The target was a FecR protein domain-containing protein.

Target sequence: MRGFSRTGLLTAAWSFLLIGLACAQPAANAGCTASPSAVSTQVWRCDNGITIVTENGARFELKDANRDGHIDSVELSSKALLIEVPKKPGGNPFKVLTPRAIAAVRGTKWAVDVADAKTSVFVADGRVGVTRRSRGRGVVLGPGEGVDVEATGRLIVKTWGQPRIDALMARLGQ

Starting antibody Fv, with the heavy chain (HC) and light chain (LC) each numbered sequentially: VH: QVQLVQSGAEVKKPGASVKVSCKASGYTSYKQFANWVRQAPGQGLEWMGEIDLKSGRTYYDEKFQGRVTMTRDTSISTAYMELSRLRSDDTAVYYCARINSFFGGGEIYWGQGTTVTVSS VL: DIQMTQSPSFLSASVGDRVTITCRASQSIDDLLAWYQQKPEKAPKRLIYKASSLDSGVPSRFSGSGSGTEFTLTISSLQPEDFATYYCQQEFELPLTFGQGTKLEIK

Here is the predicted structure of the unmutated complex.
Amino acid sequence: MRGFSRTGLLTAAWSFLLIGLACAQPAANAGCTASPSAVSTQVWRCDNGITIVTENGARFELKDANRDGHIDSVELSSKALLIEVPKKPGGNPFKVLTPRAIAAVRGTKWAVDVADAKTSVFVADGRVGVTRRSRGRGVVLGPGEGVDVEATGRLIVKTWGQPRIDALMARLGQ
Amino acid sequence: QVQLVQSGAEVKKPGASVKVSCKASGYTSYKQFANWVRQAPGQGLEWMGEIDLKSGRTYYDEKFQGRVTMTRDTSISTAYMELSRLRSDDTAVYYCARINSFFGGGEIYWGQGTTVTVSS
Amino acid sequence: DIQMTQSPSFLSASVGDRVTITCRASQSIDDLLAWYQQKPEKAPKRLIYKASSLDSGVPSRFSGSGSGTEFTLTISSLQPEDFATYYCQQEFELPLTFGQGTKLEIK
Repeated sequence: MRGFSRTGLLTAAWSFLLIGLACAQPAANAGCTASPSAVSTQVWRCDNGITIVTENGARFELKDANRDGHIDSVELSSKALLIEVPKKPGGNPFKVLTPRAIAAVRGTKWAVDVADAKTSVFVADGRVGVTRRSRGRGVVLGPGEGVDVEATGRLIVKTWGQPRIDALMARLGQ
Repeated sequence: QVQLVQSGAEVKKPGASVKVSCKASGYTSYKQFANWVRQAPGQGLEWMGEIDLKSGRTYYDEKFQGRVTMTRDTSISTAYMELSRLRSDDTAVYYCARINSFFGGGEIYWGQGTTVTVSS
Repeated sequence: DIQMTQSPSFLSASVGDRVTITCRASQSIDDLLAWYQQKPEKAPKRLIYKASSLDSGVPSRFSGSGSGTEFTLTISSLQPEDFATYYCQQEFELPLTFGQGTKLEIK
């Protein structure tokens, strides 16, 4: 995970106790700022309105692939994220990339969970397109639906049982 | 304490419909689902479907799709299951169960069951 | 749909015995499995959720284990009130499905 070095200026700033530095640099890490966590999760607020909750110990990288100063994707290598993407006319699609899958959205609330054998994607609100990193037909998920992306096999959309949803959301501080 | 009380036993002819009610008393969560499960005489438990009591959204097992309708009336804390075009093999005890996921995804409450007999 | 298969279908045992009932899922369901007890003419009662978590008020002689596709309910010392039918249920995806049941009778 390479993200922690990009926030070094903000994390070292107590020795600066510099009024101007704190005021002049509100954004970090692709335009996202971590908030203090009361529990084991971390909340990231981004200046384009995107909110990302990371599971404790998740390995991820926030990305600004088109270099406009705003987050447009996340690489998630392990564990889970919960993402809320604002419904915004003219906005670019937001993506999450995992070892097995690419998920792309506009205006959604959804979660991604990376385990050794699979990537799972679940949608609470909105619609999410999911494809394998390899080429092939994708699927579209709506509210209450999820997909498990394994090494091989077709992508099959299923409606998750409430206990499964609750278990994932509990890991994400919900 | 939450209690679920179901409507009384029903005797129906083939081709008819039955509507079973399930009323909750006591404190209930706004994040509850009502599940319907049936059990034919001498047989195991069979899940029929669920309804999200807040939104009214339903999911039915394919076996019952087109014959079952689940509804609710939140003003009286009551869930309903209606099964149409009854057949003799629909003779069973019909249970409602409500899951309170708001309190950590755990508590489950069962109604007492409603016997539906379908005979010619 | 996820098929749940219980073994055995019928079990005869004496008070004080240790009994074991198994449940196999047709695909991985993580740990999202519940165990139910049902006595004649009564609604089912949940004993265990998430494979191994004991429900409120359930005696400690009941325990559950397993994950993935193989799950076990154990009663460490059978009591007279434990003679009943036991069902597993997967809670991983809809439709939720039950095993066919294991009837536990006194020997």

All structures and binding changes described here were predicted by a computational model, and none was measured.

The first mutant changed I to W at position 99 of the HC, in CDR-H3, and its predicted affinity was much higher. The isoleucine had made no consistent contact with the target, whereas the tryptophan lay against target Q162 and P163 in a helix. The larger side chain probably bridged a gap, and a flat indole is a good partner for a proline ring. This mutant became the parent sequence.

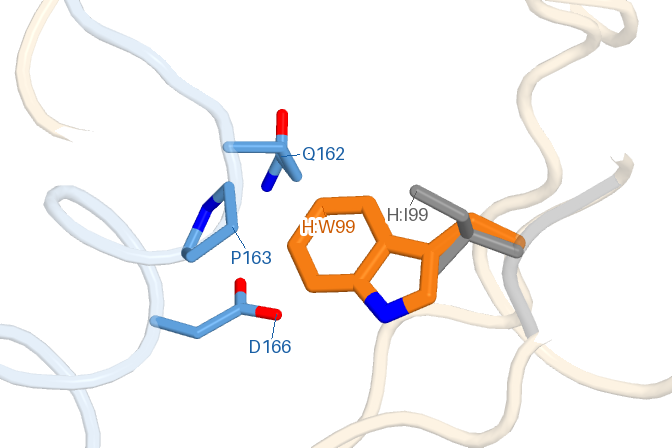
The mutation I (gray) to W (orange) at HC position 99, with target Q162, P163 and D166 in blue. In every panel, a dashed line is a polar contact in that particular model; the text counts only contacts that most of the models share.

Three mutations came together next: S to T at position 29 and F to E at position 33 of the HC, and F to W at position 92 of the LC. The mutant came out far behind in the prediction and was dropped. In the parent, HC S29 had no stable contact, HC F33 rested on target Q162, and LC F92 lay against target R164 while its backbone hydrogen-bonded to that of target G161. The mutant could not be placed reliably on the target. Replacing one contacting ring with a charge or enlarging the other may have been responsible.

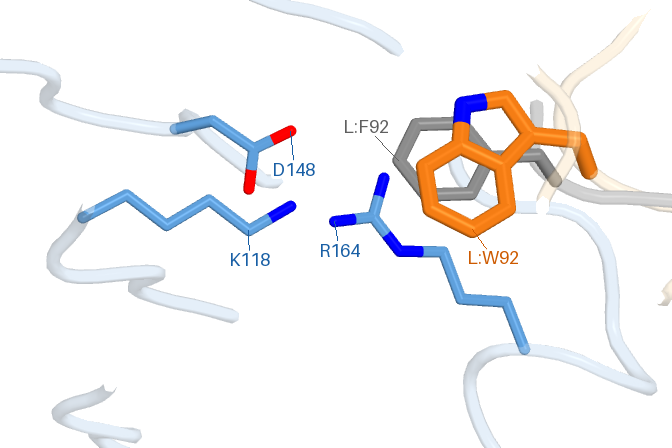
F to W at LC position 92, with target K118, D148 and R164.

Changing E to D at position 93 of the LC, in CDR-L3, was predicted to be deleterious. The glutamate had both packed against target K158 and formed a salt bridge with it. The shorter aspartate still touched that lysine but paired its charge with target R164. A new salt bridge from HC K31 to target D166 and a contact between LC L94 and target G161 did not compensate. Reach therefore seemed to matter as well as charge, and the glutamate was kept.

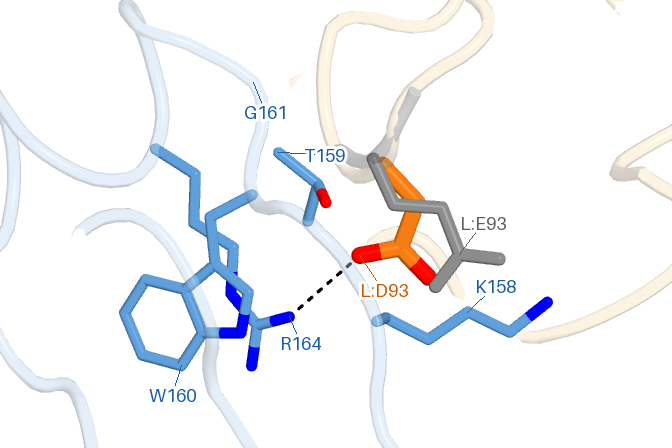
E to D at LC position 93, shown with target K158 through G161 and R164.

A mutant combining F to Y at position 33 of the HC with D to Y at position 30 and L to I at position 94 of the LC was a far poorer predicted binder. Previously, HC F33 had contacted target Q162, LC D30 had formed a salt bridge with target K118, and LC L94 had held target T159 through packing and a backbone hydrogen bond. The antibody now sat elsewhere, with HC Y33 on target R127, LC Y30 on target L97, I102 and R133, and LC I94 on target P93. No single mutation could be blamed for the move, and none was retained.

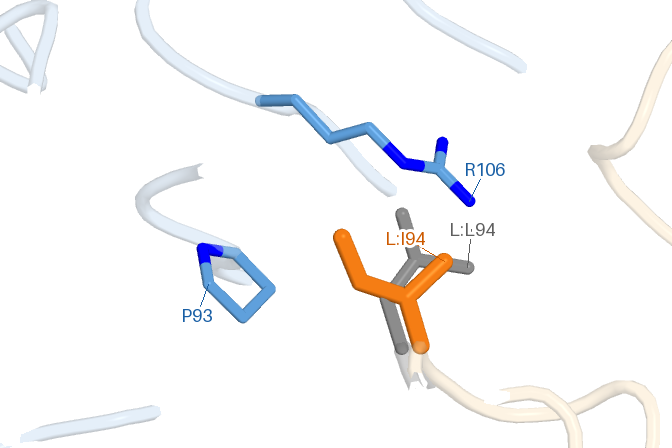
L to I at LC position 94, with the parent overlaid on the mutant's pose and target P93 and R106 drawn.

The combination of R to T at position 57 and F to S at position 102 of the HC with L to I at position 32 of the LC came out ahead in the prediction. HC R57, in CDR-H2, had only grazed target P143, and the threonine made no lasting contact. HC position 102 brushed target D166 with either side chain, and LC I32, in CDR-L1, lay against target P163 and R164 as the leucine had. These small contact changes did not explain the gain. All three mutations passed into the parent sequence.

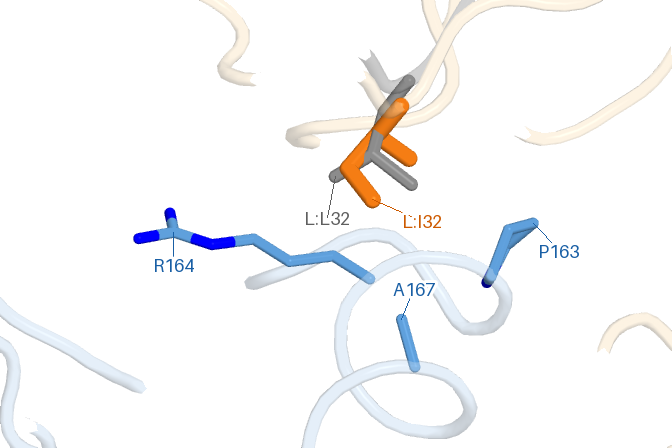
L to I at LC position 32, with target P163, R164 and A167.

When S to Q at position 101 of the HC was joined by D to W at position 30 and F to E at position 92 of the LC, predicted affinity was much lower. The mutations replaced a serine hydrogen-bonded to target D166, an aspartate paired with target K118, and a ring lying against target R164. No dependable binding mode emerged, so there were no new contacts to interpret. Disturbing polar and nonpolar interactions at once may have been too costly, and the parent sequence stood.

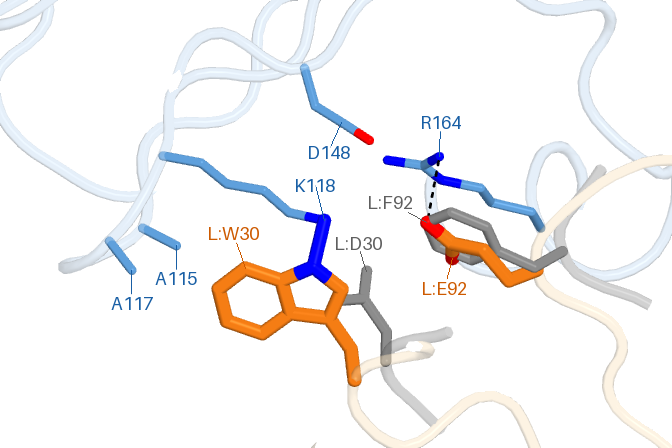
F to E at position 92 and D to W at position 30 of the LC, with target A115, A117, K118, D148 and R164.

Changing F to L at position 103 of the HC, in CDR-H3, was predicted to be neutral. The phenylalanine had rested on target A170, while the leucine touched target Q174, and LC L94 picked up a contact with target G161. This position appeared to accept either hydrophobic side chain. With no clear advantage to leucine, the phenylalanine stayed.

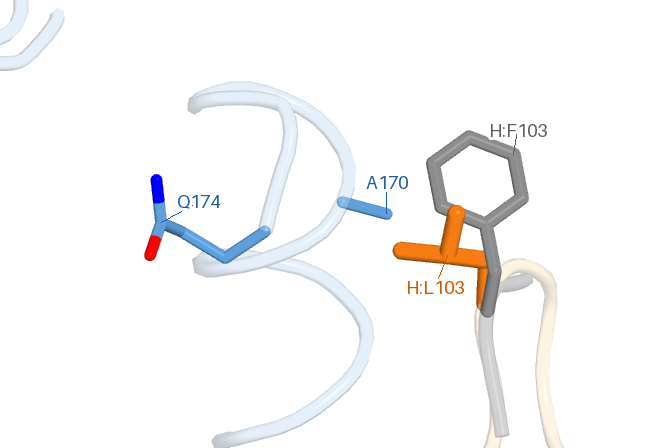
F to L at HC position 103, shown with target A170 and Q174.

The single mutation S to N at position 101 of the HC gave a poorer predicted binder and was not kept. The serine had hydrogen-bonded to target D166, but the asparagine leaned on target Q162 instead. Although an amide can also donate hydrogen bonds, the small hydroxyl probably fitted the geometry beside this carboxylate better.

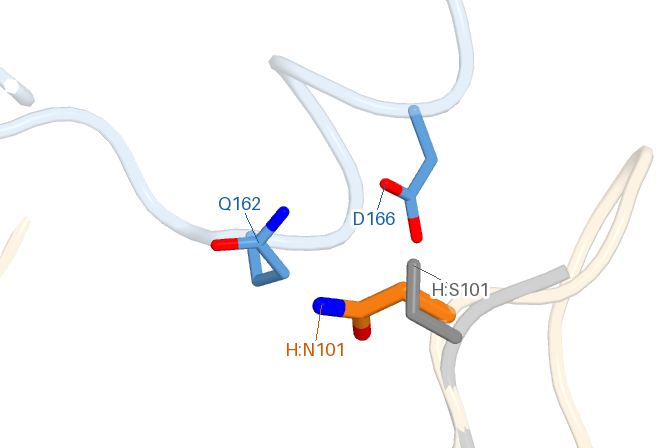
S to N at HC position 101, with target Q162 and D166.

Two LC mutations, I to L at position 32 and L to Y at position 96, were together predicted to be beneficial. The first restored the starting leucine and preserved the contacts with target P163 and R164. In CDR-L3, LC L96 had scarcely reached target G161, whereas the tyrosine packed against it and hydrogen-bonded to the backbone of target Q162. HC S101 also gained contact with target Q162, and HC F103 with target D166 and A167, while the salt bridge from LC D30 to target K118 was lost. Glycine leaves the main chain accessible to a ring with a polar tip, making the tyrosine a plausible source of the gain, although it was not tested alone. Both mutations entered the parent sequence.

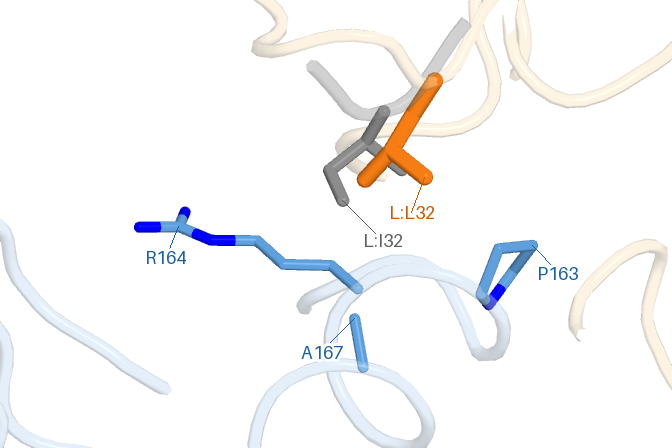
I to L at LC position 32, shown with target P163, R164 and A167.

With E to L at position 91 and Y to I at position 96 of the LC, the mutant fell far behind in the prediction. LC L91 still touched target P163, as the glutamate had. LC I96, however, made neither the tyrosine's contact with target G161 nor its hydrogen bond to target Q162, and HC W99 lost its contact with target P163. Loss of the tyrosine looked the likelier cause, though a contribution from LC position 91 could not be excluded. The pair was discarded.

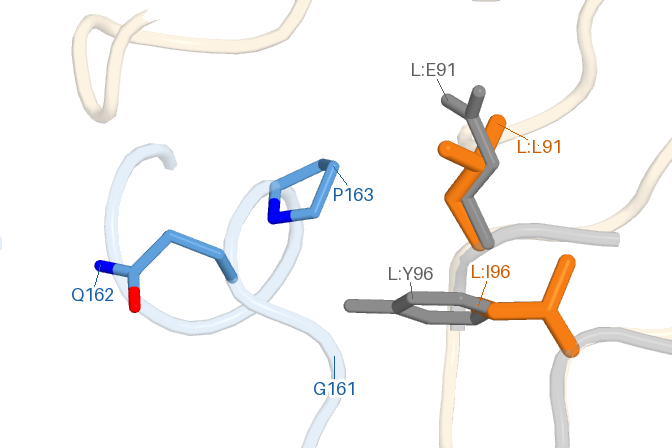
E to L at position 91 and Y to I at position 96 of the LC, with target G161, Q162 and P163.

Mutating E to R at position 93 of the LC was predicted to be strongly deleterious. The salt bridge to target K158 disappeared and the antibody adopted a different placement, in which the arginine lay against target I102 and R133 and hydrogen-bonded to target T131 and the backbone of target R132. A positive charge near target K158 and R164 probably made the original site unfavorable. The parent sequence kept its glutamate.

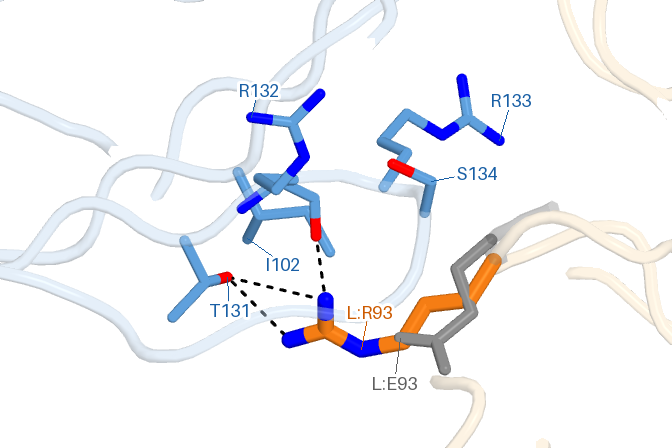
E to R at LC position 93, with the parent overlaid on the mutant's pose and target I102 and T131 through S134 drawn.

The LC pair of L to N at position 94 and Y to D at position 96 had much lower predicted affinity and was set aside. In the parent, these residues had covered target T159 and G161 and made hydrogen bonds to the target backbone. The mutant yielded no trustworthy arrangement of the complex. Small polar side chains presumably covered this loop poorly, and an aspartate would be costly to bury without a partner.

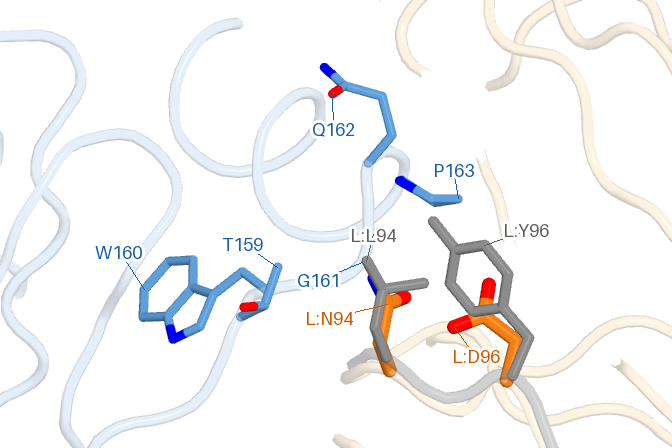
L to N at position 94 and Y to D at position 96 of the LC, with target T159 through P163.

Another mutant carried W to Y at position 99 of the HC, together with F to Q at position 92 and L to Y at position 94 of the LC, and was a much poorer predicted binder. The original side chains had rested on target P163, R164 and T159, respectively, and both LC residues had paired their backbones with the target loop. Where the mutant would sit was uncertain. Backbone hydrogen bonds can depend on side-chain packing to hold them in register, which may have contributed, but the three effects could not be separated. The parent sequence was unchanged.

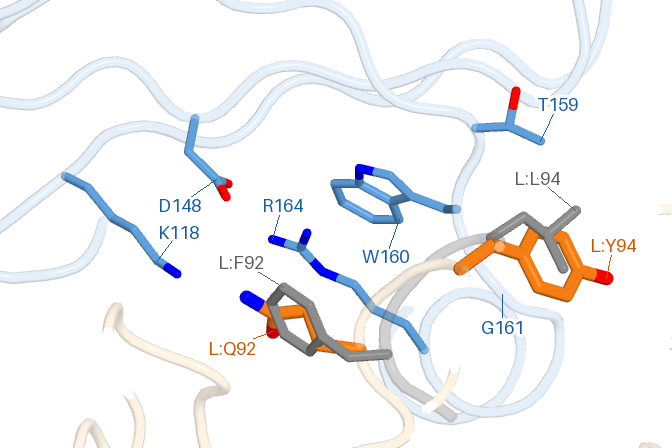
F to Q at position 92 and L to Y at position 94 of the LC, with target K118, D148, T159 through G161, and R164.

With Y to V at position 59 of the HC and E to K at position 91 of the LC, predicted affinity stayed about level. The HC tyrosine had packed against target T159, which the valine only skimmed. The LC lysine maintained the contact with target P163, and HC F103 gained a backbone hydrogen bond to target D166. Tolerance of this charge reversal suggested that LC position 91 supplied mainly packing, although opposing effects of the two mutations might have cancelled. Neither was carried forward.

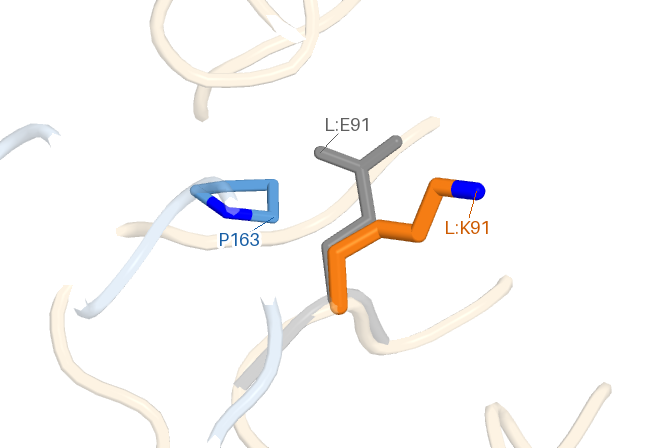
E to K at LC position 91, shown with target P163.

The mutation F to M at position 33 of the HC, in CDR-H1, came out behind in the prediction and was rejected. The phenylalanine had lain against target Q162, but the methionine found no stable contact. CDR-H3 interactions also vanished: HC W99 with target P163, the hydrogen bond from HC S101 to target D166, and HC F103 with target A167. The rigid ring may thus have supported the neighboring loop in a way that flexible methionine could not.

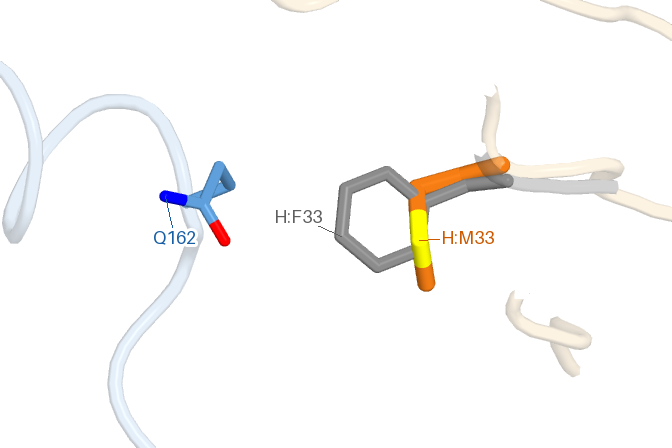
F to M at HC position 33, with target Q162.

The best design overall differed from the start by R to T at position 57, I to W at position 99 and F to S at position 102 of the HC, and L to Y at position 96 of the LC. Its predicted affinity was far higher than that of the starting antibody, and its interface was modelled with confidence.

Final sequence: VH: QVQLVQSGAEVKKPGASVKVSCKASGYTSYKQFANWVRQAPGQGLEWMGEIDLKSGTTYYDEKFQGRVTMTRDTSISTAYMELSRLRSDDTAVYYCARWNSSFGGGEIYWGQGTTVTVSS VL: DIQMTQSPSFLSASVGDRVTITCRASQSIDDLLAWYQQKPEKAPKRLIYKASSLDSGVPSRFSGSGSGTEFTLTISSLQPEDFATYYCQQEFELPYTFGQGTKLEIK

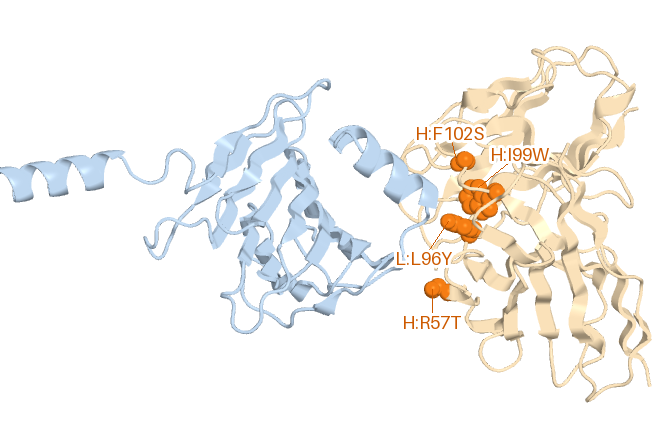
The whole final complex, with the target in pale blue, the binder in pale orange and the side chains that differ from the start as orange spheres.

The predictions favored a binder that gripped both the target loop from K158 to G161 and the helix after it. On the helix, they favored a large aromatic at HC 99, with tryptophan against target P163, along with phenylalanine at HC 33 against target Q162 and a small hydroxyl at HC 101 for target D166. HC 103 accepted phenylalanine or leucine, and leucine or isoleucine at LC 32 covered target P163 and R164. Along the loop, the preferred CDR-L3 had hydrophobic F92 and L94 making backbone hydrogen bonds, E93 reaching target K158, and Y96 covering target G161 while bonding to the backbone of target Q162.

The predictions disfavored a shorter or oppositely charged side chain at LC 93, methionine at HC 33 and asparagine at HC 101. Every combination that replaced LC F92, L94 or Y96 also fared much worse, although those mutations were never isolated. HC 57, 59 and 102 and LC 91 appeared more permissive, on the evidence of combined mutants, and looked like the safer places to vary.